Substitutions in a minibinder against a probable chorismate pyruvate-lyase

The target is a probable chorismate pyruvate-lyase from a Methylococcaceae bacterium.

Target sequence: MPQSYLFKRDPQWIAPISIRYKTLPDTLQSWLHENNSLTQRLRREWGEVRVQVLFEGWRVPFLSEQKKLTLPQKRLCLVREVLLYGNNVPLILARTVIPRATLNATHGHLGRLGTRPLGEILFSSPSLARQWLAISYVVPYCLKAPQMAFPTAMPTPLWGRCTRYSLQHQPILVSEFFLPNLIQT

Starting binder: MMTPEEIAEKFADIIDEAKEKALENKMTVEELEEKLFERFSKEGVSKEDIEKVLKKFRKDLEIFLEVFQ

Structure prediction before any mutation:
Amino acid sequence: MPQSYLFKRDPQWIAPISIRYKTLPDTLQSWLHENNSLTQRLRREWGEVRVQVLFEGWRVPFLSEQKKLTLPQKRLCLVREVLLYGNNVPLILARTVIPRATLNATHGHLGRLGTRPLGEILFSSPSLARQWLAISYVVPYCLKAPQMAFPTAMPTPLWGRCTRYSLQHQPILVSEFFLPNLIQT
Amino acid sequence: MMTPEEIAEKFADIIDEAKEKALENKMTVEELEEKLFERFSKEGVSKEDIEKVLKKFRKDLEIFLEVFQ
């Protein structure tokens, strides 16, 4: 089974200290800097939020993800990839990597989300702490299904952020990729 | 032979490594392209194919360096 439904290979993640945010569109900067639930922001700005689960299963995460989670190499994690819609428009691709310890610490709740947005569970927890953030500029050749995320046959590069959270003192990694309809104003 | 996209996918680790070194050494896009040309040549990619892949992705490399330096 492939490591990802969304990606052919590991995105290149860059630490935020070297990022010249002023060169990015204002809308993109605003989403990259969002400290609260992206799901709640989507509801506020776009209306009804719908989750399409593209993939959920036990896989070896990408090498960069293993490093960010401080895991031994080739450790299986619960991987969830979703497409978030706002008002029936596809807006965010999300990839979550949940180590077994984190799943156990949350009593398996993160493995039973179904079509519920992950952010509702994360941001309702008083133990949630944001630990680490990185940014990526993902070119189309890294993506498996660019046509699914774009209304045209002409894919564009995607900006993404990868956030490490602590939840019940265990790590979880959440990557979000901002689709053109969200960024274009 | 190979399309620019196929070359970039096959040698993506080389591209990522060169991009990281370009940030560390504060390279221009031209210097980064020169390094990539050298690395692709070493892998046996024809000059014609190297020129096509670098031309195809130059704007992406420029944006990467502009944002992440």
């Amino acid at each position: 089974m492939p490591q990802s439904y969304l990606f052919k290979r590991d995105p290149q993640w860059i630490a935020p200290i070297s990022i010249r945010y002023k060169t990015l569109p204002d809308t993109l900067q605003s989403w990259l800097h969002e400290n609260n639930s992206l799901t709640q922001r989507l509801r506020r700005e776009w209306g009804e939020v719908r989750v399409q689960v593209l993939f959920e299963g036990w896989r070896v995460p990408f090498l960069s993800e293993q490093k960010k989670l401080t895991l031994p190499q080739k450790r299986l994690c619960l991987v969830r990839e979703v497409l978030l819609y706002g008002n029936n428009v596809p807006l965010i691709l999300a990839r979550t990597v949940i180590p077994r310890a984190t799943l156990n610490a949350t009593h398996g709740h993160l493995g039973r989300l179904g079509t519920r947005p992950l952010g509702e569970i994360l941001f309702s927890s008083p133990s949630l702490a944001r630990q680490w953030l990185a940014i990526s500029y993902v070119v189309p050749y890294c993506l498996k299904a660019p046509q699914m995320a774009f209304p045209t046959a002409m894919p564009t590069p995607l900006w993404g952020r990868c956030t490490r959270y602590s939840l019940q003192h265990q790590p979880i990694l959440v990557s979000e990729f901002f689709l053109p309809n969200l960024i274009q104003t | 032979m190979m399309t620019p996209e196929e070359i970039a996918e096959k040698f993506a680790d080389i591209i990522d490594e060169a991009k990281e070194k370009a940030l560390e050494n504060k390279m221009t896009v031209e210097e980064l392209e020169e390094k990539l040309f050298e690395r692709f040549s070493k892998e046996g990619v024809s000059k014609e194919d190297i020129e096509k892949v670098l031309k195809k992705f130059r704007k992406d490399l420029e944006i990467f360096l502009e944002v992440f330096q």

All structures and outcomes here are computed, not measured in an assay.

Per the model, the binder substitutions E5Y/V67L probably lower affinity sharply. Binder E5, in helix 1, only grazes target Y141, while V67, in helix 3, packs against target L24 and W159 and forms a backbone hydrogen bond with target R20. The variant cannot be placed confidently, so its contacts are unknown, but the longer leucine may crowd a spot that suits valine. The starting design remains the running best.

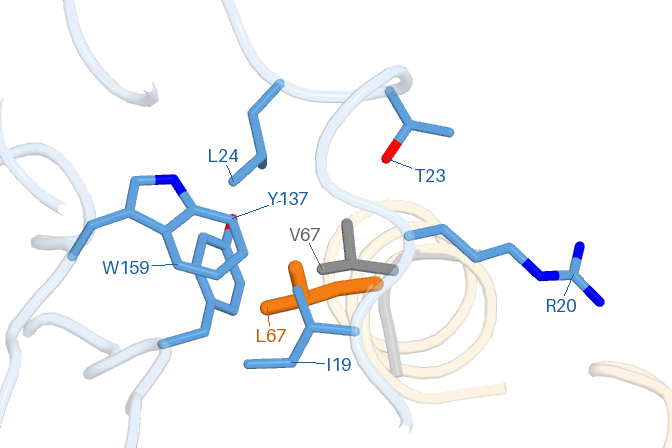
V67L, laid onto the earlier pose near target R20, L24 and W159, with the old side chain gray, the new one orange and target residues blue. Only one of the repeated predictions is pictured each time, with dashes for its possible hydrogen bonds; a bond that most other predictions lack is treated as absent in the text.

Within the binder, D16E/K26G decreases predicted affinity. Binder D16, in helix 1, forms a salt bridge with target R9 and a hydrogen bond to target Q12; K26 lies in a loop with no lasting target contact. Glutamate keeps the charge and glycine may loosen the loop, but with no reliable pose the cause stays open. The pair is dropped.

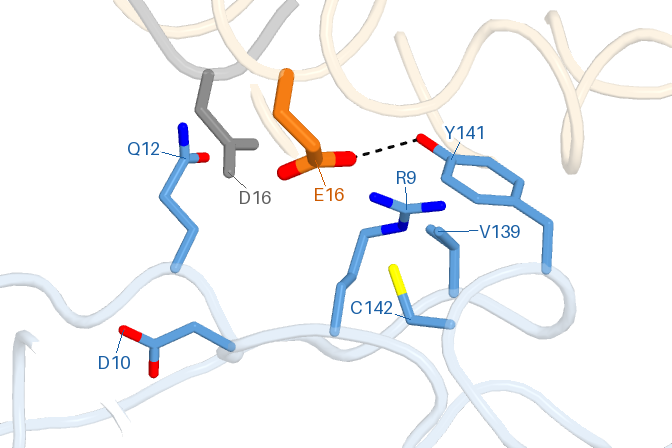
D16E near target R9, Q12 and Y141.

For E9Y/D16E, the predicted outcome is a large gain of affinity. In helix 1, binder Y9 gives up the glutamate's salt bridge with target K8, instead packing against K8 and Y141 and making a backbone hydrogen bond with K8. Binder E16, one carbon longer than aspartate, keeps the links to target R9 and Q12, packs against R9, Y141 and C142, and adds a hydrogen bond to Y141. Nearby, binder A12 shifts from target R9 to Y141, binder I15 also meets Y141, and binder K19 loses target Q12.

Closer packing around target Y141 plausibly explains the gain. D16E has now appeared in both a loss and a gain, so its partner substitution matters. This variant becomes the running best.

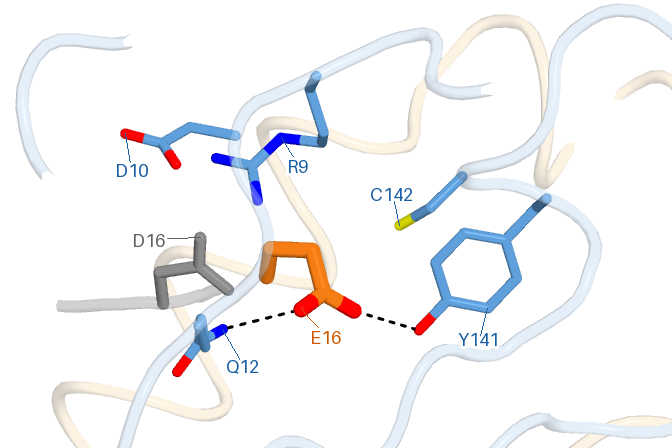
D16E among target R9, Q12, Y141 and C142.

Applied to this binder, K10E/V67R is predicted to be very detrimental to binding. Binder K10, in helix 1, only brushes target K8. At binder position 67, arginine brings a long, charged side chain to hydrophobic target L24 and W159, close to the like-charged R20. The model finds no convincing pose, and valine again looks the better fit. The running best stands.

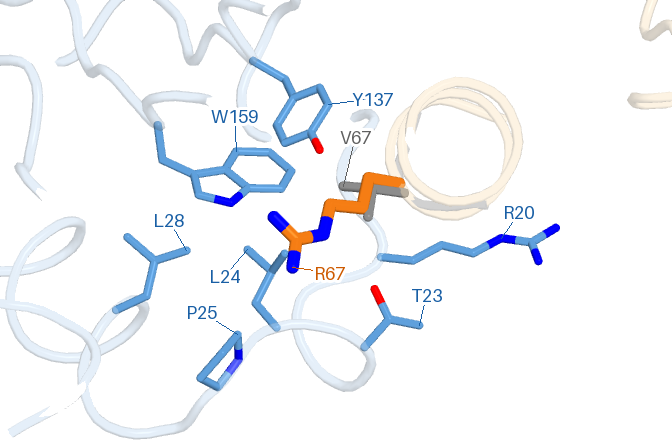
V67R, laid onto the earlier pose near target R20, L24 and W159.

The model suggests that Y9S/F57H/D60H greatly lowers affinity. Serine removes the binder ring lying against target K8 and Y141. In helix 3, histidines replace binder F57, which packs on target V139 and Y141, and D60, which hydrogen-bonds to target Y137. The placement is uncertain, but thinning the aromatic cover on both sides of Y141 is a plausible cause. None of the three is kept.

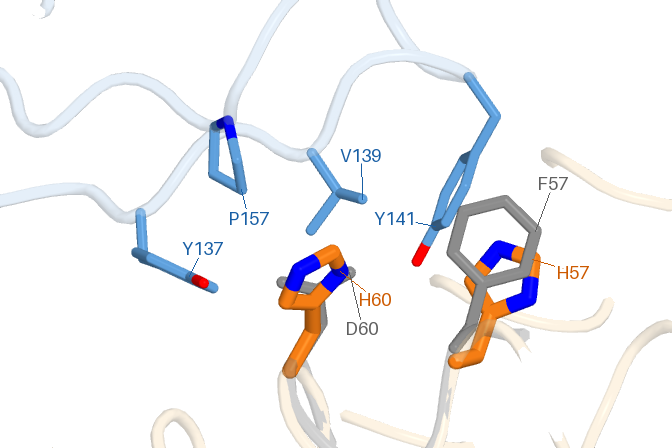
D60H and F57H, laid onto the earlier pose near target Y137, V139 and Y141.

The A8Q/Q69R change sharply decreases the binder's computed affinity. Binder A8, in helix 1, sits against target Y141, where a methyl group may be all that fits. The terminal binder Q69 makes only glancing contact with target S18 and R20, and arginine there could repel R20. No dependable pose is available to test either idea, and the variant is set aside.

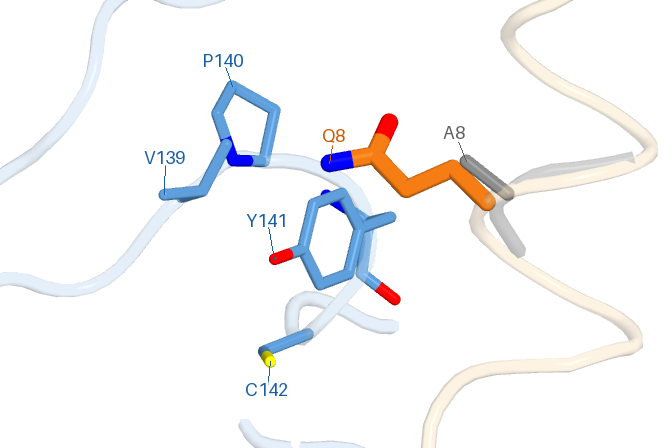
A8Q, laid onto the earlier pose near target P140, Y141 and C142.

With Y9F/E16Y, the prediction is a large loss of affinity. Phenylalanine keeps the ring at binder position 9 and loses only the hydroxyl. Tyrosine at binder position 16 is the more drastic change, removing the carboxylate that pairs with target R9 and adding bulk beside target Q12 and Y141. That makes it the likelier cause, though the complex is too uncertain to confirm this. The running best is unchanged.

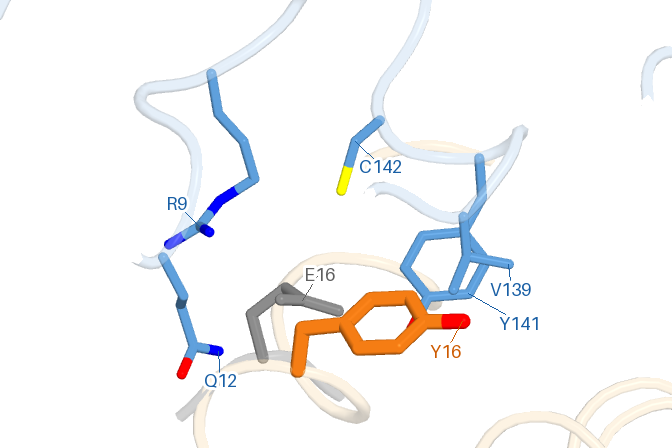
E16Y, laid onto the earlier pose near target R9, Q12 and Y141.

A8I/D13Y/Q69L is expected to be strongly detrimental to binding. Isoleucine puts a branched side chain where binder A8 meets target Y141, tyrosine removes the salt bridge from binder D13 in helix 1 to target R9, and leucine changes the lightly engaged terminus. No confident complex emerges. Both polar and hydrophobic enlargements of A8 have now accompanied losses, which suggests limited room. This variant is also discarded.

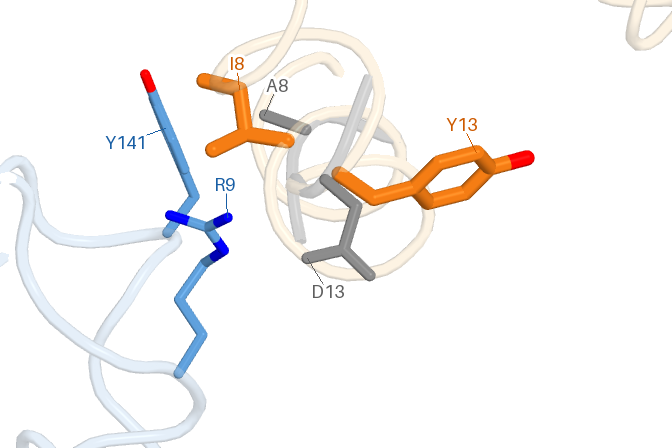
A8I and D13Y, laid onto the earlier pose near target R9 and Y141.

Per the model, Y9V/A12Q/D13E probably lowers affinity by a wide margin. Valine is unlikely to span target K8 and Y141 as binder Y9 does, and glutamine may crowd the contact between binder A12 and target Y141. Binder E13 keeps the charge facing target R9 but changes its reach. These remain inferences, as the binder is not placed reliably, and the running best holds.

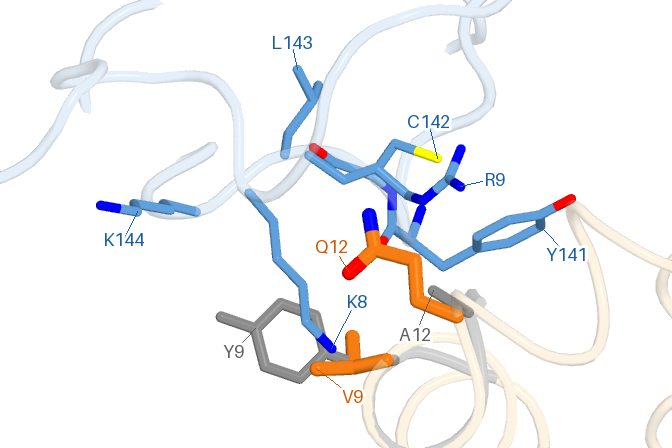
A12Q and Y9V, laid onto the earlier pose near target K8, R9 and Y141.

Within the binder, K10R/E16F greatly decreases predicted affinity. The first substitution conserves charge at a marginal contact with target K8. The second leaves binder position 16 with a ring that can neither pair with target R9 nor make side-chain hydrogen bonds to target Q12 and Y141. The pose is doubtful, but the result echoes the E16Y variant, and neither substitution is kept.

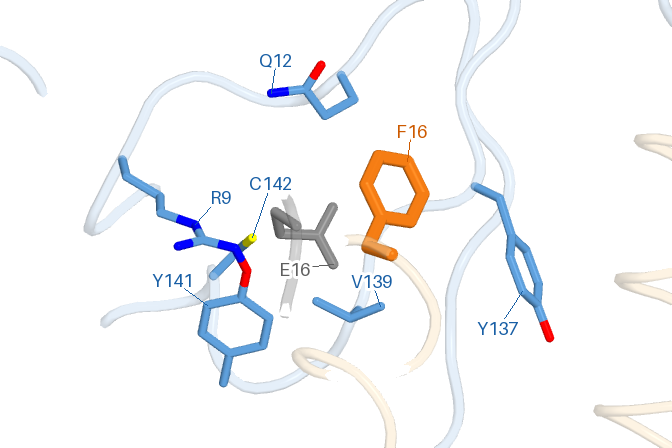
E16F near target R9, Q12 and Y141.

For Y9V/F57H, the computed outcome is a large loss of affinity. Binder Y9 and F57 both pack on target Y141, from different helices. One becomes smaller and the other more polar, and the model no longer settles on a pose. Both substitutions have appeared in earlier losses, consistent with a need for these rings, though neither is tested alone. The running best stays.

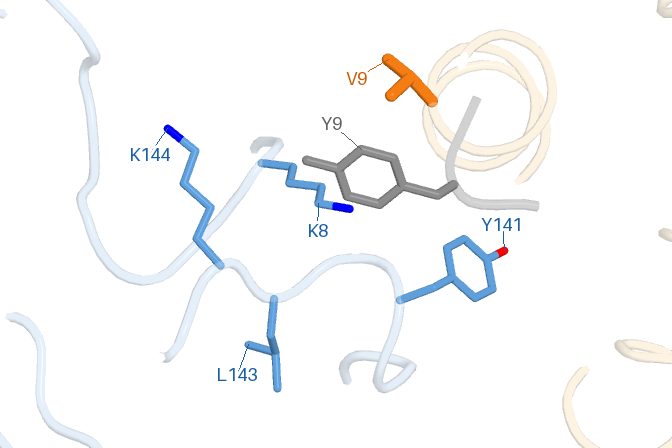
Y9V near target K8, Y141 and K144.

Applied to the running best, E5Y/D13E/F64L is predicted to be highly detrimental to binding. Binder E5 has no stable target contact here, D13 pairs with target R9, and F64, in helix 3, only skims target Q12. A longer acid or the loss of a ring might disturb the fit, but the old contacts explain little and the new ones are uncertain. The variant is not carried forward.

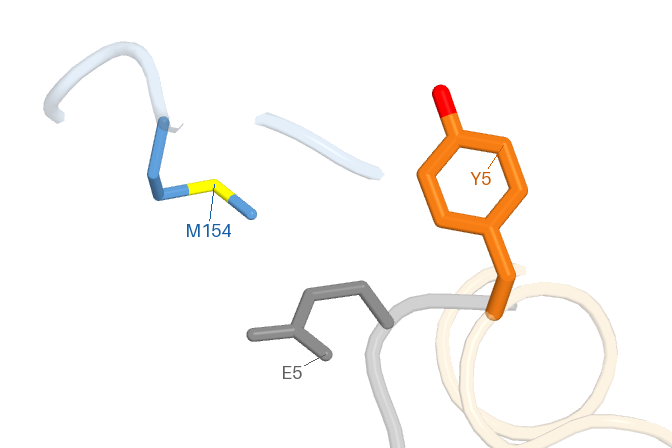
E5Y, laid onto the earlier pose, with target M154 drawn.

According to the model, E16K/E20I probably lowers affinity steeply. Lysine reverses the charge at binder position 16, presumably turning attraction to target R9 into repulsion. Isoleucine replaces binder E20, a helix 1 residue just within reach of target Q12. No trustworthy pose results. Each variant that removes the acid at position 16 has fared badly, and E16 stays.

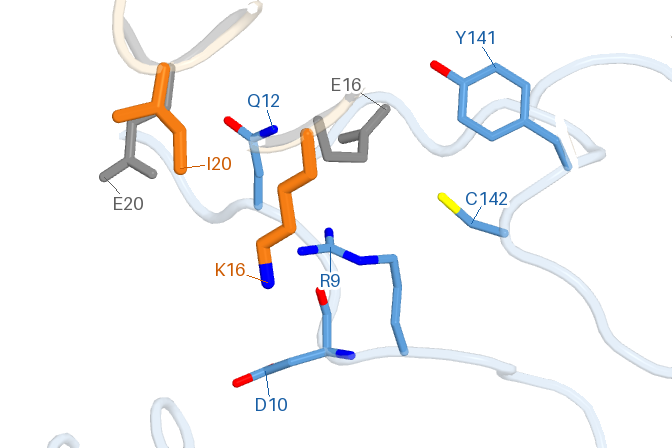
E16K and E20I, laid onto the earlier pose near target R9, Q12 and Y141.

The E5Y/D60W/L61H change increases the binder's predicted affinity. Binder Y5, replacing an unengaged glutamate, packs on target P140 and Y141 and hydrogen-bonds to the P140 backbone. Binder W60 gives up the aspartate's hydrogen bond to target Y137 but lays its broad ring against target V139, P140, Y141 and P157. Binder H61 hydrogen-bonds to target Y141, where leucine had no consistent contact. Binder F64 now packs on target Y137, while binder A12 and E16 lose their packing on Y141.

Prolines and valine make good partners for aromatic rings, so covering this patch probably outweighs the lost contacts. No single substitution can take the credit, and E5Y also appears in two heavy losses. All three enter the new running best.

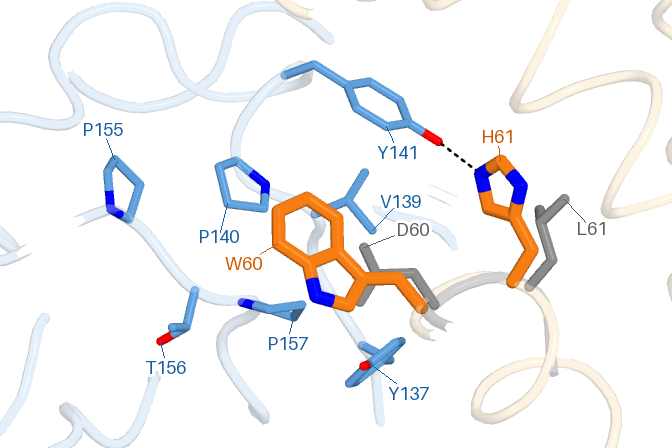
D60W and L61H among target Y137, V139, P140, Y141 and P157.

With I15M/F64M, the model predicts a large loss of affinity. Binder I15 packs on target Y141 from helix 1, and F64 on target Y137 from helix 3. Methionine is hydrophobic too, but more flexible, and may not reproduce the shape of either. The pose becomes unreliable, and the pair is dropped.

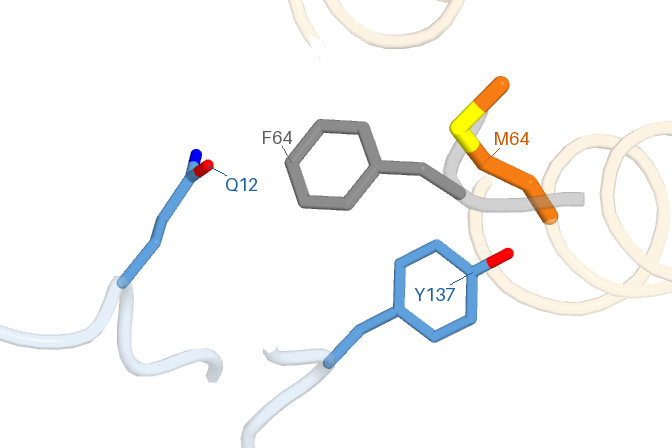
F64M near target Q12 and Y137.

The overall best design carries E5Y/E9Y/D16E/D60W/L61H. It is predicted to bind far better than the starting design, through a confidently modelled interface.

Its sequence: MMTPYEIAYKFADIIEEAKEKALENKMTVEELEEKLFERFSKEGVSKEDIEKVLKKFRKWHEIFLEVFQ

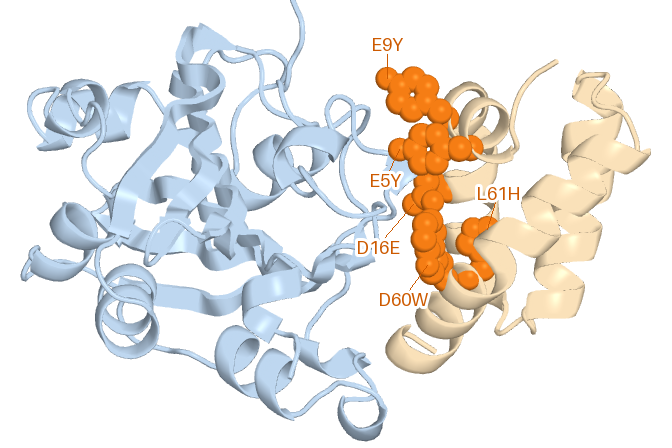
The whole final complex, with the target pale blue, the binder pale orange and the side chains that differ from the start as orange spheres.

The predictions favor a binder that surrounds target Y141 and covers the neighboring V139, P140 and P157. That means aromatic side chains at binder positions 5, 57 and 60, a hydrogen-bonding histidine at 61, isoleucine at 15 and a small alanine at 8. Along helix 1, they favor tyrosine at 9 against target K8, aspartate at 13 paired with target R9, and glutamate at 16 reaching target R9, Q12 and Y141. The end of helix 3 supplies a hydrophobic anchor: binder I63, V67 and F68 gather on target W159, F64 rests on target Y137, and F68 also reaches target I14, I19 and I135.

The modelled losses argue against enlarging binder A8 or V67, placing a ring or a positive charge at 16, and replacing the rings at 9, 57 and 64 with smaller, more polar or more flexible side chains. Since every variant changes several residues, these preferences are inferred from combinations, and a substitution seen in a loss may still be useful with different partners.